The target is a DUF5615 domain-containing protein from Bacteroidota.

Target sequence: MIALLFDENIHNGIIRAIRLRNPEIDILRVQDTLLKGKPDEAVLEYALQNRRVLITHDLNSIPPLLTHMHSQGKEHHGVVFVPTSLPIGQVIDDLILFAITGEPEDLKNQALYLPL

Starting antibody Fv, numbered sequentially along each chain: VH: QVQLQESGPGLVKPSETLSLTCTVSGGSVSSISYKWGWIRQPPGKGLEWIGSIIGTKLTKYNPSLKSRVTISVDTSKNQFSLKMNSMTAADTAVYYCAREDPLPDPETGKPPYGQFEYWGQGTLVTVSS VL: QSALTQPPSVSGAPGQRVAISCTGSSANIGEDSDVHWYQQLPRTAPKLLIYGNSNRASGVPDRFSGSQSGTSASLVITGLQPEDEADYFCQSYDHSNRARVFGTGTKVTVL

The predicted pose of the binder on its target:
Amino acid sequence: MIALLFDENIHNGIIRAIRLRNPEIDILRVQDTLLKGKPDEAVLEYALQNRRVLITHDLNSIPPLLTHMHSQGKEHHGVVFVPTSLPIGQVIDDLILFAITGEPEDLKNQALYLPL
Amino acid sequence: QVQLQESGPGLVKPSETLSLTCTVSGGSVSSISYKWGWIRQPPGKGLEWIGSIIGTKLTKYNPSLKSRVTISVDTSKNQFSLKMNSMTAADTAVYYCAREDPLPDPETGKPPYGQFEYWGQGTLVTVSS
Amino acid sequence: QSALTQPPSVSGAPGQRVAISCTGSSANIGEDSDVHWYQQLPRTAPKLLIYGNSNRASGVPDRFSGSQSGTSASLVITGLQPEDEADYFCQSYDHSNRARVFGTGTKVTVL
């Protein structure tokens, strides 16, 4: 089962619905950590140390950052990109499926784009 | 450069289970960054997505086929497979395996719904008594 | 499962322009779902031509172009060549069915 770290811009309704349907899924929000207001690289380093996959809407800055980190031999624990236009019900269903069926290391140093 | 090759029987009897395998070279089937799909084409007709597997466990199926389809991965052989139960004459088709790649440009703000860039050669499966 | 609608056939003489439409709905063509195009030569696997509405795949000649407007997309072939005689399919993602969906296909005939 994969532990999730939600970026600040993810709709709280998604998080609430996941917790209601599958309370066993380990969820943390960036705004509830010491990472509040910190740059994306610090968020990714925290996620690596805590074996969490980052869930984000930031399709603009994070993909180039991952490419840059890879070129430097830096690791991350994985990122799931959620397009803002994807209907909330599908986001909820896909994230639950991902978290339940995956193993903690499955997305290490990789990225996955929704929808599944 | 990724290459895909279908293998399996060309003839299946009605009500039996189709079993096809796609052998992947030049890349890892277990890479969760790509989606590994099965697509079929009845003779003289259009293409139909059957389903895909992401990594080794994440499966998505066409709702019209979901009840009789299973896709799985064998990482030791770098293969992914299709099983389709209860075959009928309507299932006669060329079956392709393919890799779905995400779009390279996330700056547009559009969802990176992928395209099928790499295809196997296809294998004809005939359902006949 | 709905398909994207394409004309069954179009034809043109060598050097002419042909256009192939791909018509969908707000569930499968628009800002939320890009259209990809494939060429299928006789007895071969489909080959990616256009991805993301308008981007040419590697090695695809400039005479192939794609566009998207509203719930429709178009593939245009200018300077039609005999080797362009093939079937052409559009493809997108359908949010209502949560499925990859292909067009009905268009046979291009070179006269």

All structures and binding changes described here are a computational model's predictions, not experimental observations.

## Variant 1: light-chain 93 and 100

Judged against the starting design, light-chain Y93->F with R100->W confers greatly diminished predicted binding. In CDR-L3, Y93 hydrogen-bonds to target Q90 and rests against P115, while R100 hydrogen-bonds to the backbone of target L116. Phenylalanine lacks the hydroxyl, and tryptophan replaces a flexible cation with a bulky ring. The variant cannot be placed reliably on the target, so its contacts are unknown. Neither mutation is kept.

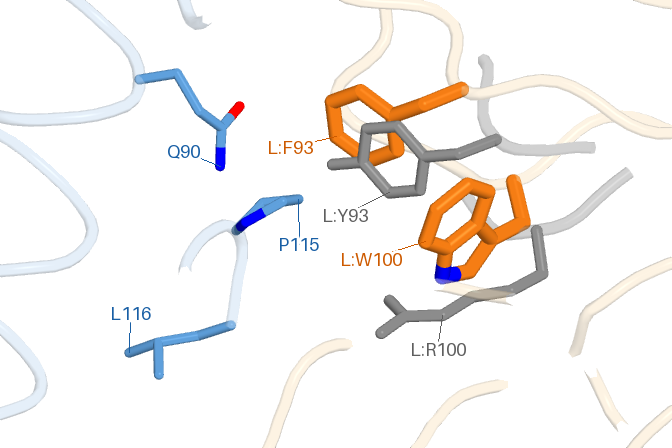
Light-chain Y93->F and R100->W near target Q90, P115 and L116, with old side chains gray, new ones orange and target residues blue. Dashes in these pictures mark polar contacts in a single prediction; the discussion ignores those that don't recur across predictions.

## Variant 2: heavy-chain 32

There is reason to expect that heavy-chain I32->F makes binding much stronger. In CDR-H1, isoleucine lies against target D106, L107 and Q110. Phenylalanine keeps the first two contacts and a backbone hydrogen bond to Q110, and also reaches target F98. A broad ring plausibly covers this partly hydrophobic patch better than a branched chain. This becomes the working design.

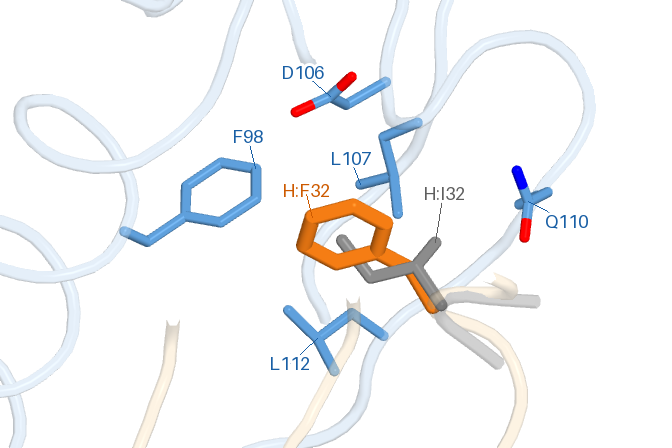
Heavy-chain I32->F with target F98, D106, L107, Q110 and L112.

## Variant 3: heavy-chain 60 and 102

Heavy-chain K60->E with P102->V is flagged for a predicted affinity loss. K60, in CDR-H2, forms a salt bridge with target D94. Glutamate still touches target L116 but puts two negative charges together. In CDR-H3, valine contacts target Y113 as proline does. Repulsion is the likelier cause, though the paired changes cannot be separated. Both are dropped.

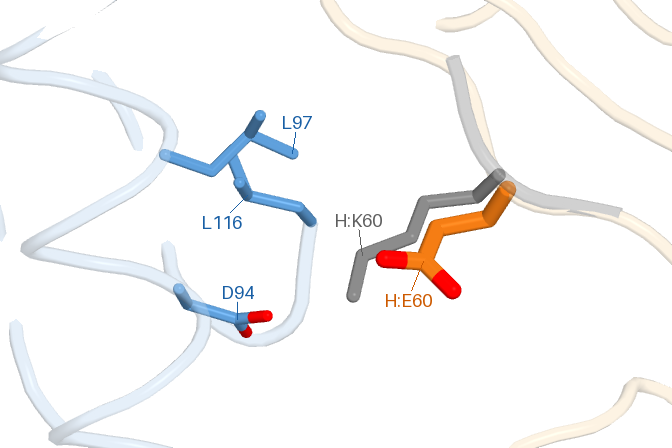
Heavy-chain K60->E with target D94, L97 and L116.

## Variant 4: heavy-chain 32

With heavy-chain F32->H, the binder is predicted to bind about as before. Histidine gives up target F98 but holds D106, L107 and the backbone bond to Q110, and adds a hydrogen bond to the D106 backbone. A flat ring apparently serves here even when it is polar. The working design keeps F32.

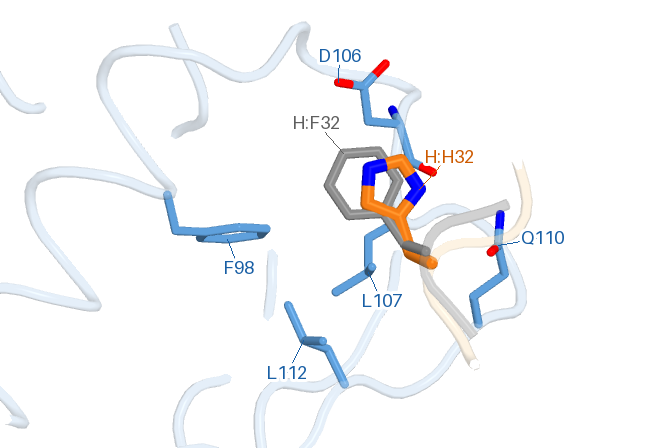
Heavy-chain F32->H with target F98, D106, L107, Q110 and L112.

## Variant 5: heavy-chain 58

Relative to the working design, heavy-chain L58->P confers diminished predicted binding. This CDR-H2 leucine sits against target L97, F98 and T101. Proline retains L97 and T101 but loses F98, probably because its compact ring cannot span the hydrophobic surface. L58 stays.

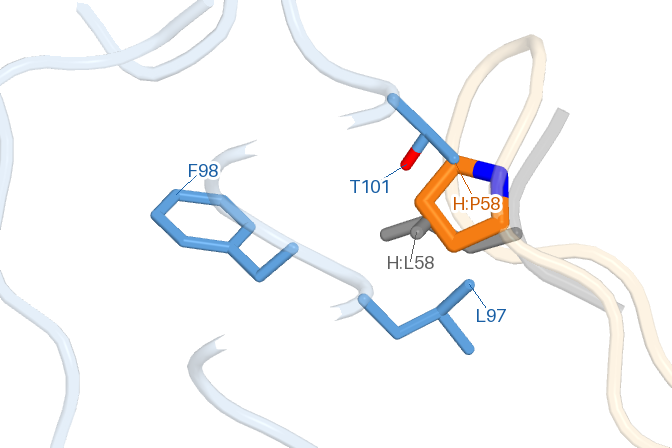
Heavy-chain L58->P with target L97, F98 and T101.

## Variant 6: heavy-chain 33

Heavy-chain S33->R is expected to make binding weaker. The CDR-H1 serine hydrogen-bonds to target Q110 through both backbone and side chain. Arginine makes neither bond and only grazes Q110 and A111, suggesting that this close polar fit needs a short side chain. S33 stays.

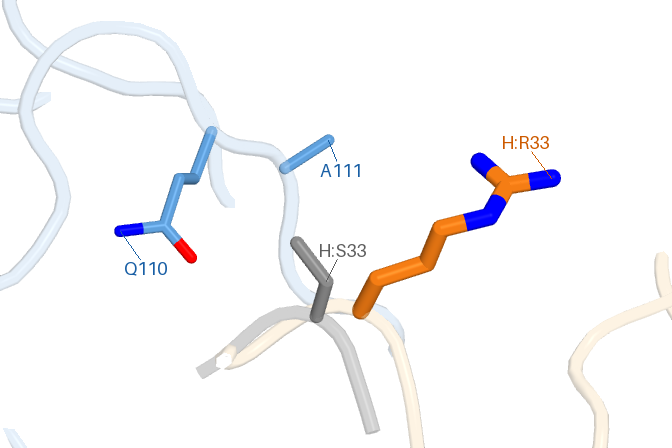
Heavy-chain S33->R with target Q110 and A111.

## Variant 7: heavy-chain 54

Heavy-chain I54->V is flagged for a predicted affinity gain. Trimming one carbon from this CDR-H2 residue shifts its contact from target L116 to L112. Heavy-chain F32 now also packs against target Q110 and L112, and heavy-chain K57 hydrogen-bonds to the backbone of target T101. The smaller side chain may let the loops settle around L112. V54 joins the working design.

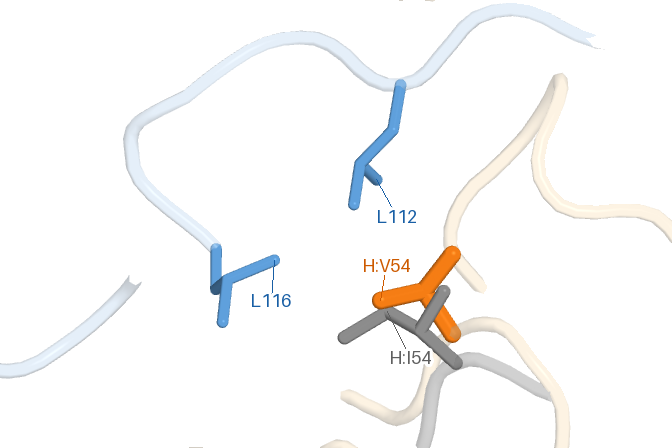
Heavy-chain I54->V with target L112 and L116.

## Variant 8: heavy-chain 58

Carrying heavy-chain L58->D, the binder is predicted to bind less readily. Leucine now contacts target L97, F98 and L116. Aspartate gains a hydrogen bond to target T101 but, like proline, loses F98, and heavy-chain V54 leaves target L112. One polar bond seems poor payment for placing a charge among greasy side chains. L58 is retained.

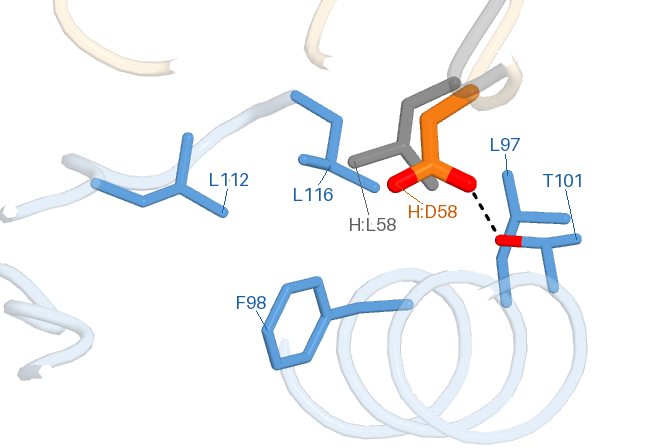
Heavy-chain L58->D with target L97, F98, T101, L112 and L116.

## Variant 9: heavy-chain 110 and 117

Judged against the working design, heavy-chain K110->N with E117->A confers improved predicted binding. Neither original CDR-H3 residue touches the target consistently. The shorter, neutral asparagine settles against target L59, while alanine stays out of contact. The new contact may help, but an indirect effect of A117 on the loop cannot be excluded. Both mutations enter the working design.

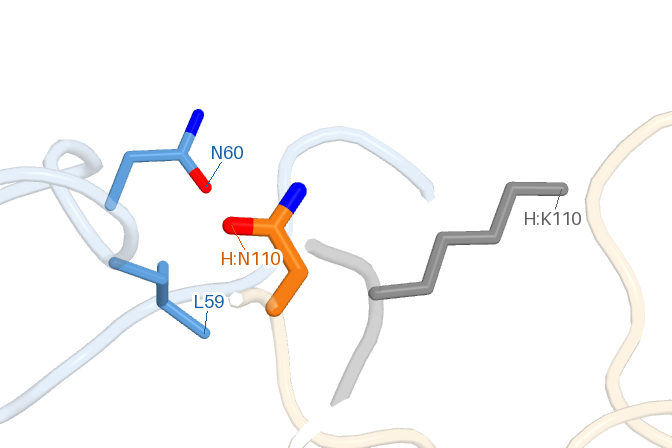
Heavy-chain K110->N with target L59 and N60.

## Variant 10: heavy-chain 32

There is reason to expect that heavy-chain F32->V makes binding weaker. Phenylalanine spans target D106, L107, Q110 and L112. Valine keeps only L107 and Q110, including the backbone bond, and heavy-chain V54 also loses L112. Hydrophobicity without a ring's breadth appears insufficient, and F32 remains.

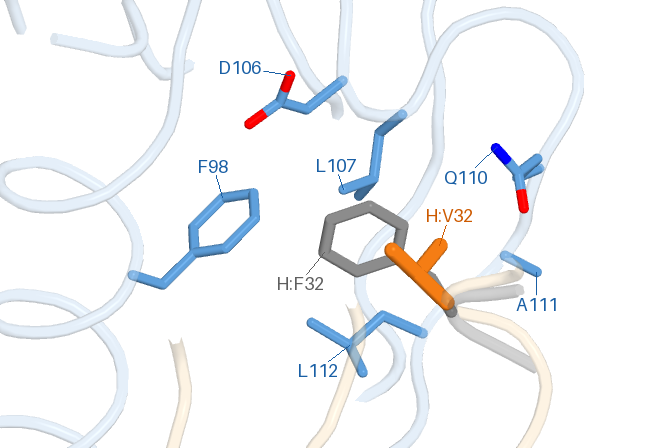
Heavy-chain F32->V with target F98, D106, L107, Q110, A111 and L112.

## Variant 11: heavy-chain 32

Heavy-chain F32->I is flagged for a large predicted affinity loss. Restoring the starting residue sheds target D106 and L112, as valine does. Heavy-chain V54 and L58 also lose target L112 and L116, respectively, although heavy-chain K57 gains a salt bridge to target E103. Shape again seems to matter, but the contacts do not clearly explain why isoleucine fares worse than valine. The reversion is discarded.

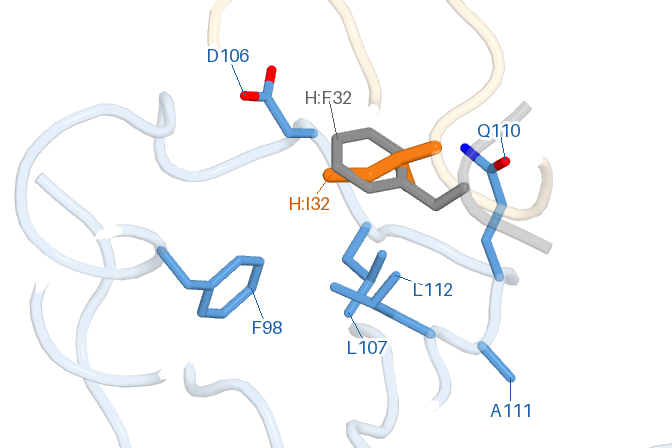
Heavy-chain F32->I with target F98, D106, L107, Q110, A111 and L112.

## Variant 12: heavy-chain 32 and 109

With heavy-chain F32->E and G109->R, the binder is predicted to bind far less readily. Glutamate loses the ring's packing against target Q110 and L112 and brings a negative charge close to target D106. In CDR-H3, glycine brushes target L59 and N60, whereas arginine finds no lasting partner. Repulsion and lost packing are plausible causes, though R109 may contribute. Neither mutation is kept.

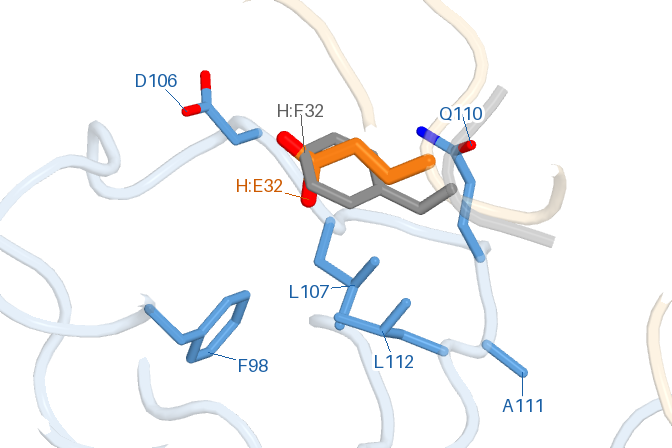
Heavy-chain F32->E with target F98, D106, L107, Q110, A111 and L112.

## Variant 13: light-chain 98

Against the working design, light-chain R98->G confers diminished predicted binding. This CDR-L3 arginine lies along target Q90 and forms a salt bridge with D93. Glycine hardly reaches Q90 and cannot pair with the acid, so both length and charge probably matter. R98 stays.

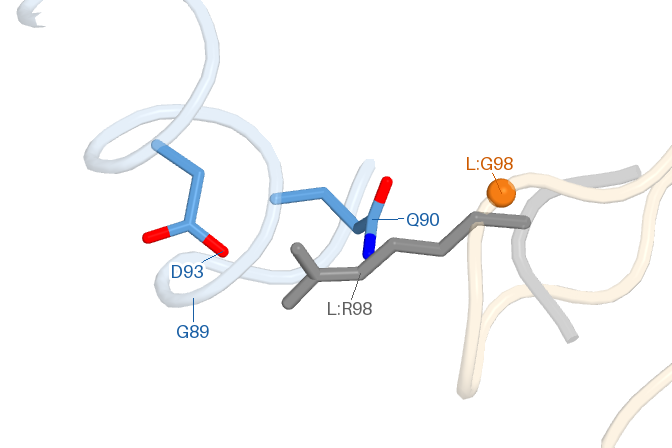
Light-chain R98->G with target G89, Q90 and D93.

## Variant 14: heavy-chain 32

Heavy-chain F32->Q is expected to make binding weaker. Glutamine preserves contact with target D106 and L107 and the backbone bond to Q110, but no longer packs against Q110 or L112. Since histidine is tolerated, the likely problem is the missing ring more than polarity. The working design is unchanged.

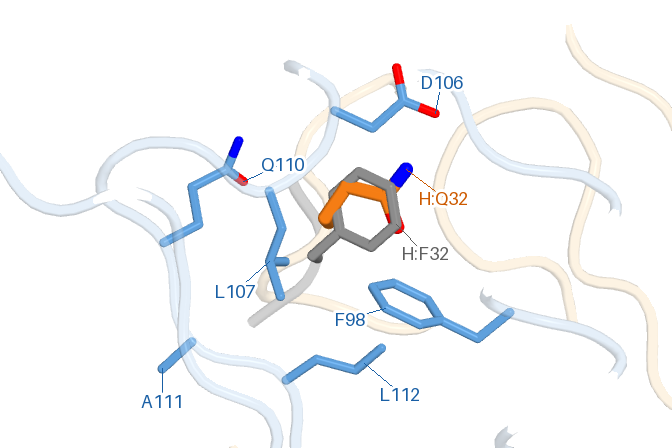
Heavy-chain F32->Q with target F98, D106, L107, Q110, A111 and L112.

## Variant 15: heavy-chain 57 and 60

Heavy-chain K57->S with K60->L is flagged for a large predicted affinity loss. Serine loses the hydrogen bond to the backbone of target T101. Leucine keeps target L116 but forfeits the D94 salt bridge, and heavy-chain F32 and V54 both leave target L112. Removing two positive charges beside an acidic surface is plausibly costly, though neither mutation is tested alone. Both lysines stay.

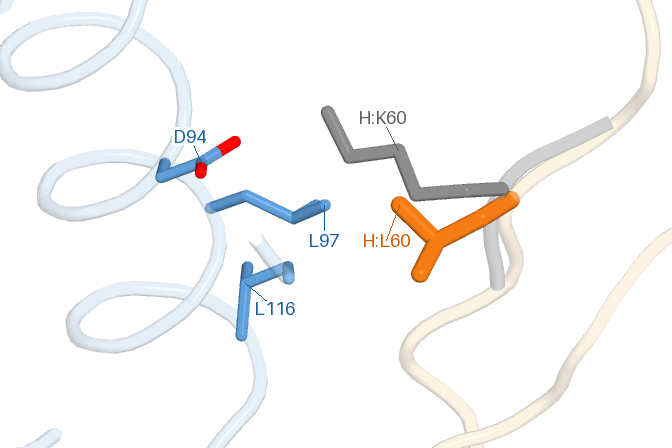
Heavy-chain K60->L with target D94, L97 and L116.

## The final design

The best design is variant 9, carrying heavy-chain I32->F, I54->V, K110->N and E117->A. It has a confidently modelled interface and is predicted to bind far better than the start.

Final sequence: VH: QVQLQESGPGLVKPSETLSLTCTVSGGSVSSFSYKWGWIRQPPGKGLEWIGSIVGTKLTKYNPSLKSRVTISVDTSKNQFSLKMNSMTAADTAVYYCAREDPLPDPETGNPPYGQFAYWGQGTLVTVSS VL: QSALTQPPSVSGAPGQRVAISCTGSSANIGEDSDVHWYQQLPRTAPKLLIYGNSNRASGVPDRFSGSQSGTSASLVITGLQPEDEADYFCQSYDHSNRARVFGTGTKVTVL

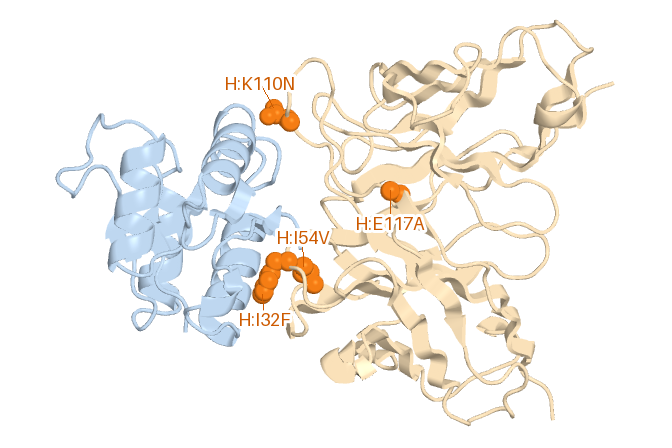
The whole final complex, with the target pale blue, the binder pale orange and side chains that differ from the start as orange spheres.

## What this target wants

The predictions favor a flat ring at heavy-chain 32, over target D106, L107, Q110 and L112. Phenylalanine and histidine perform similarly where compared, while branched aliphatic residues and glutamine fall short. Nearby, they favor a small polar serine at heavy-chain 33, valine at 54 against target L112, and leucine at 58 across target L97, F98 and L116. Heavy-chain N110 and A117 are supported only as a pair.

The models also favor long, positive side chains facing the target's acids: light-chain R98 for D93 and heavy-chain K60 for D94. The evidence for K60 comes from paired mutations, as does that for keeping the hydrogen bonds of heavy-chain K57 and light-chain Y93 and R100.

They argue against arginine at heavy-chain 33, proline or aspartate at 58, and removing those salt bridges. More tentatively, they disfavor acidic side chains beside target D94 or D106.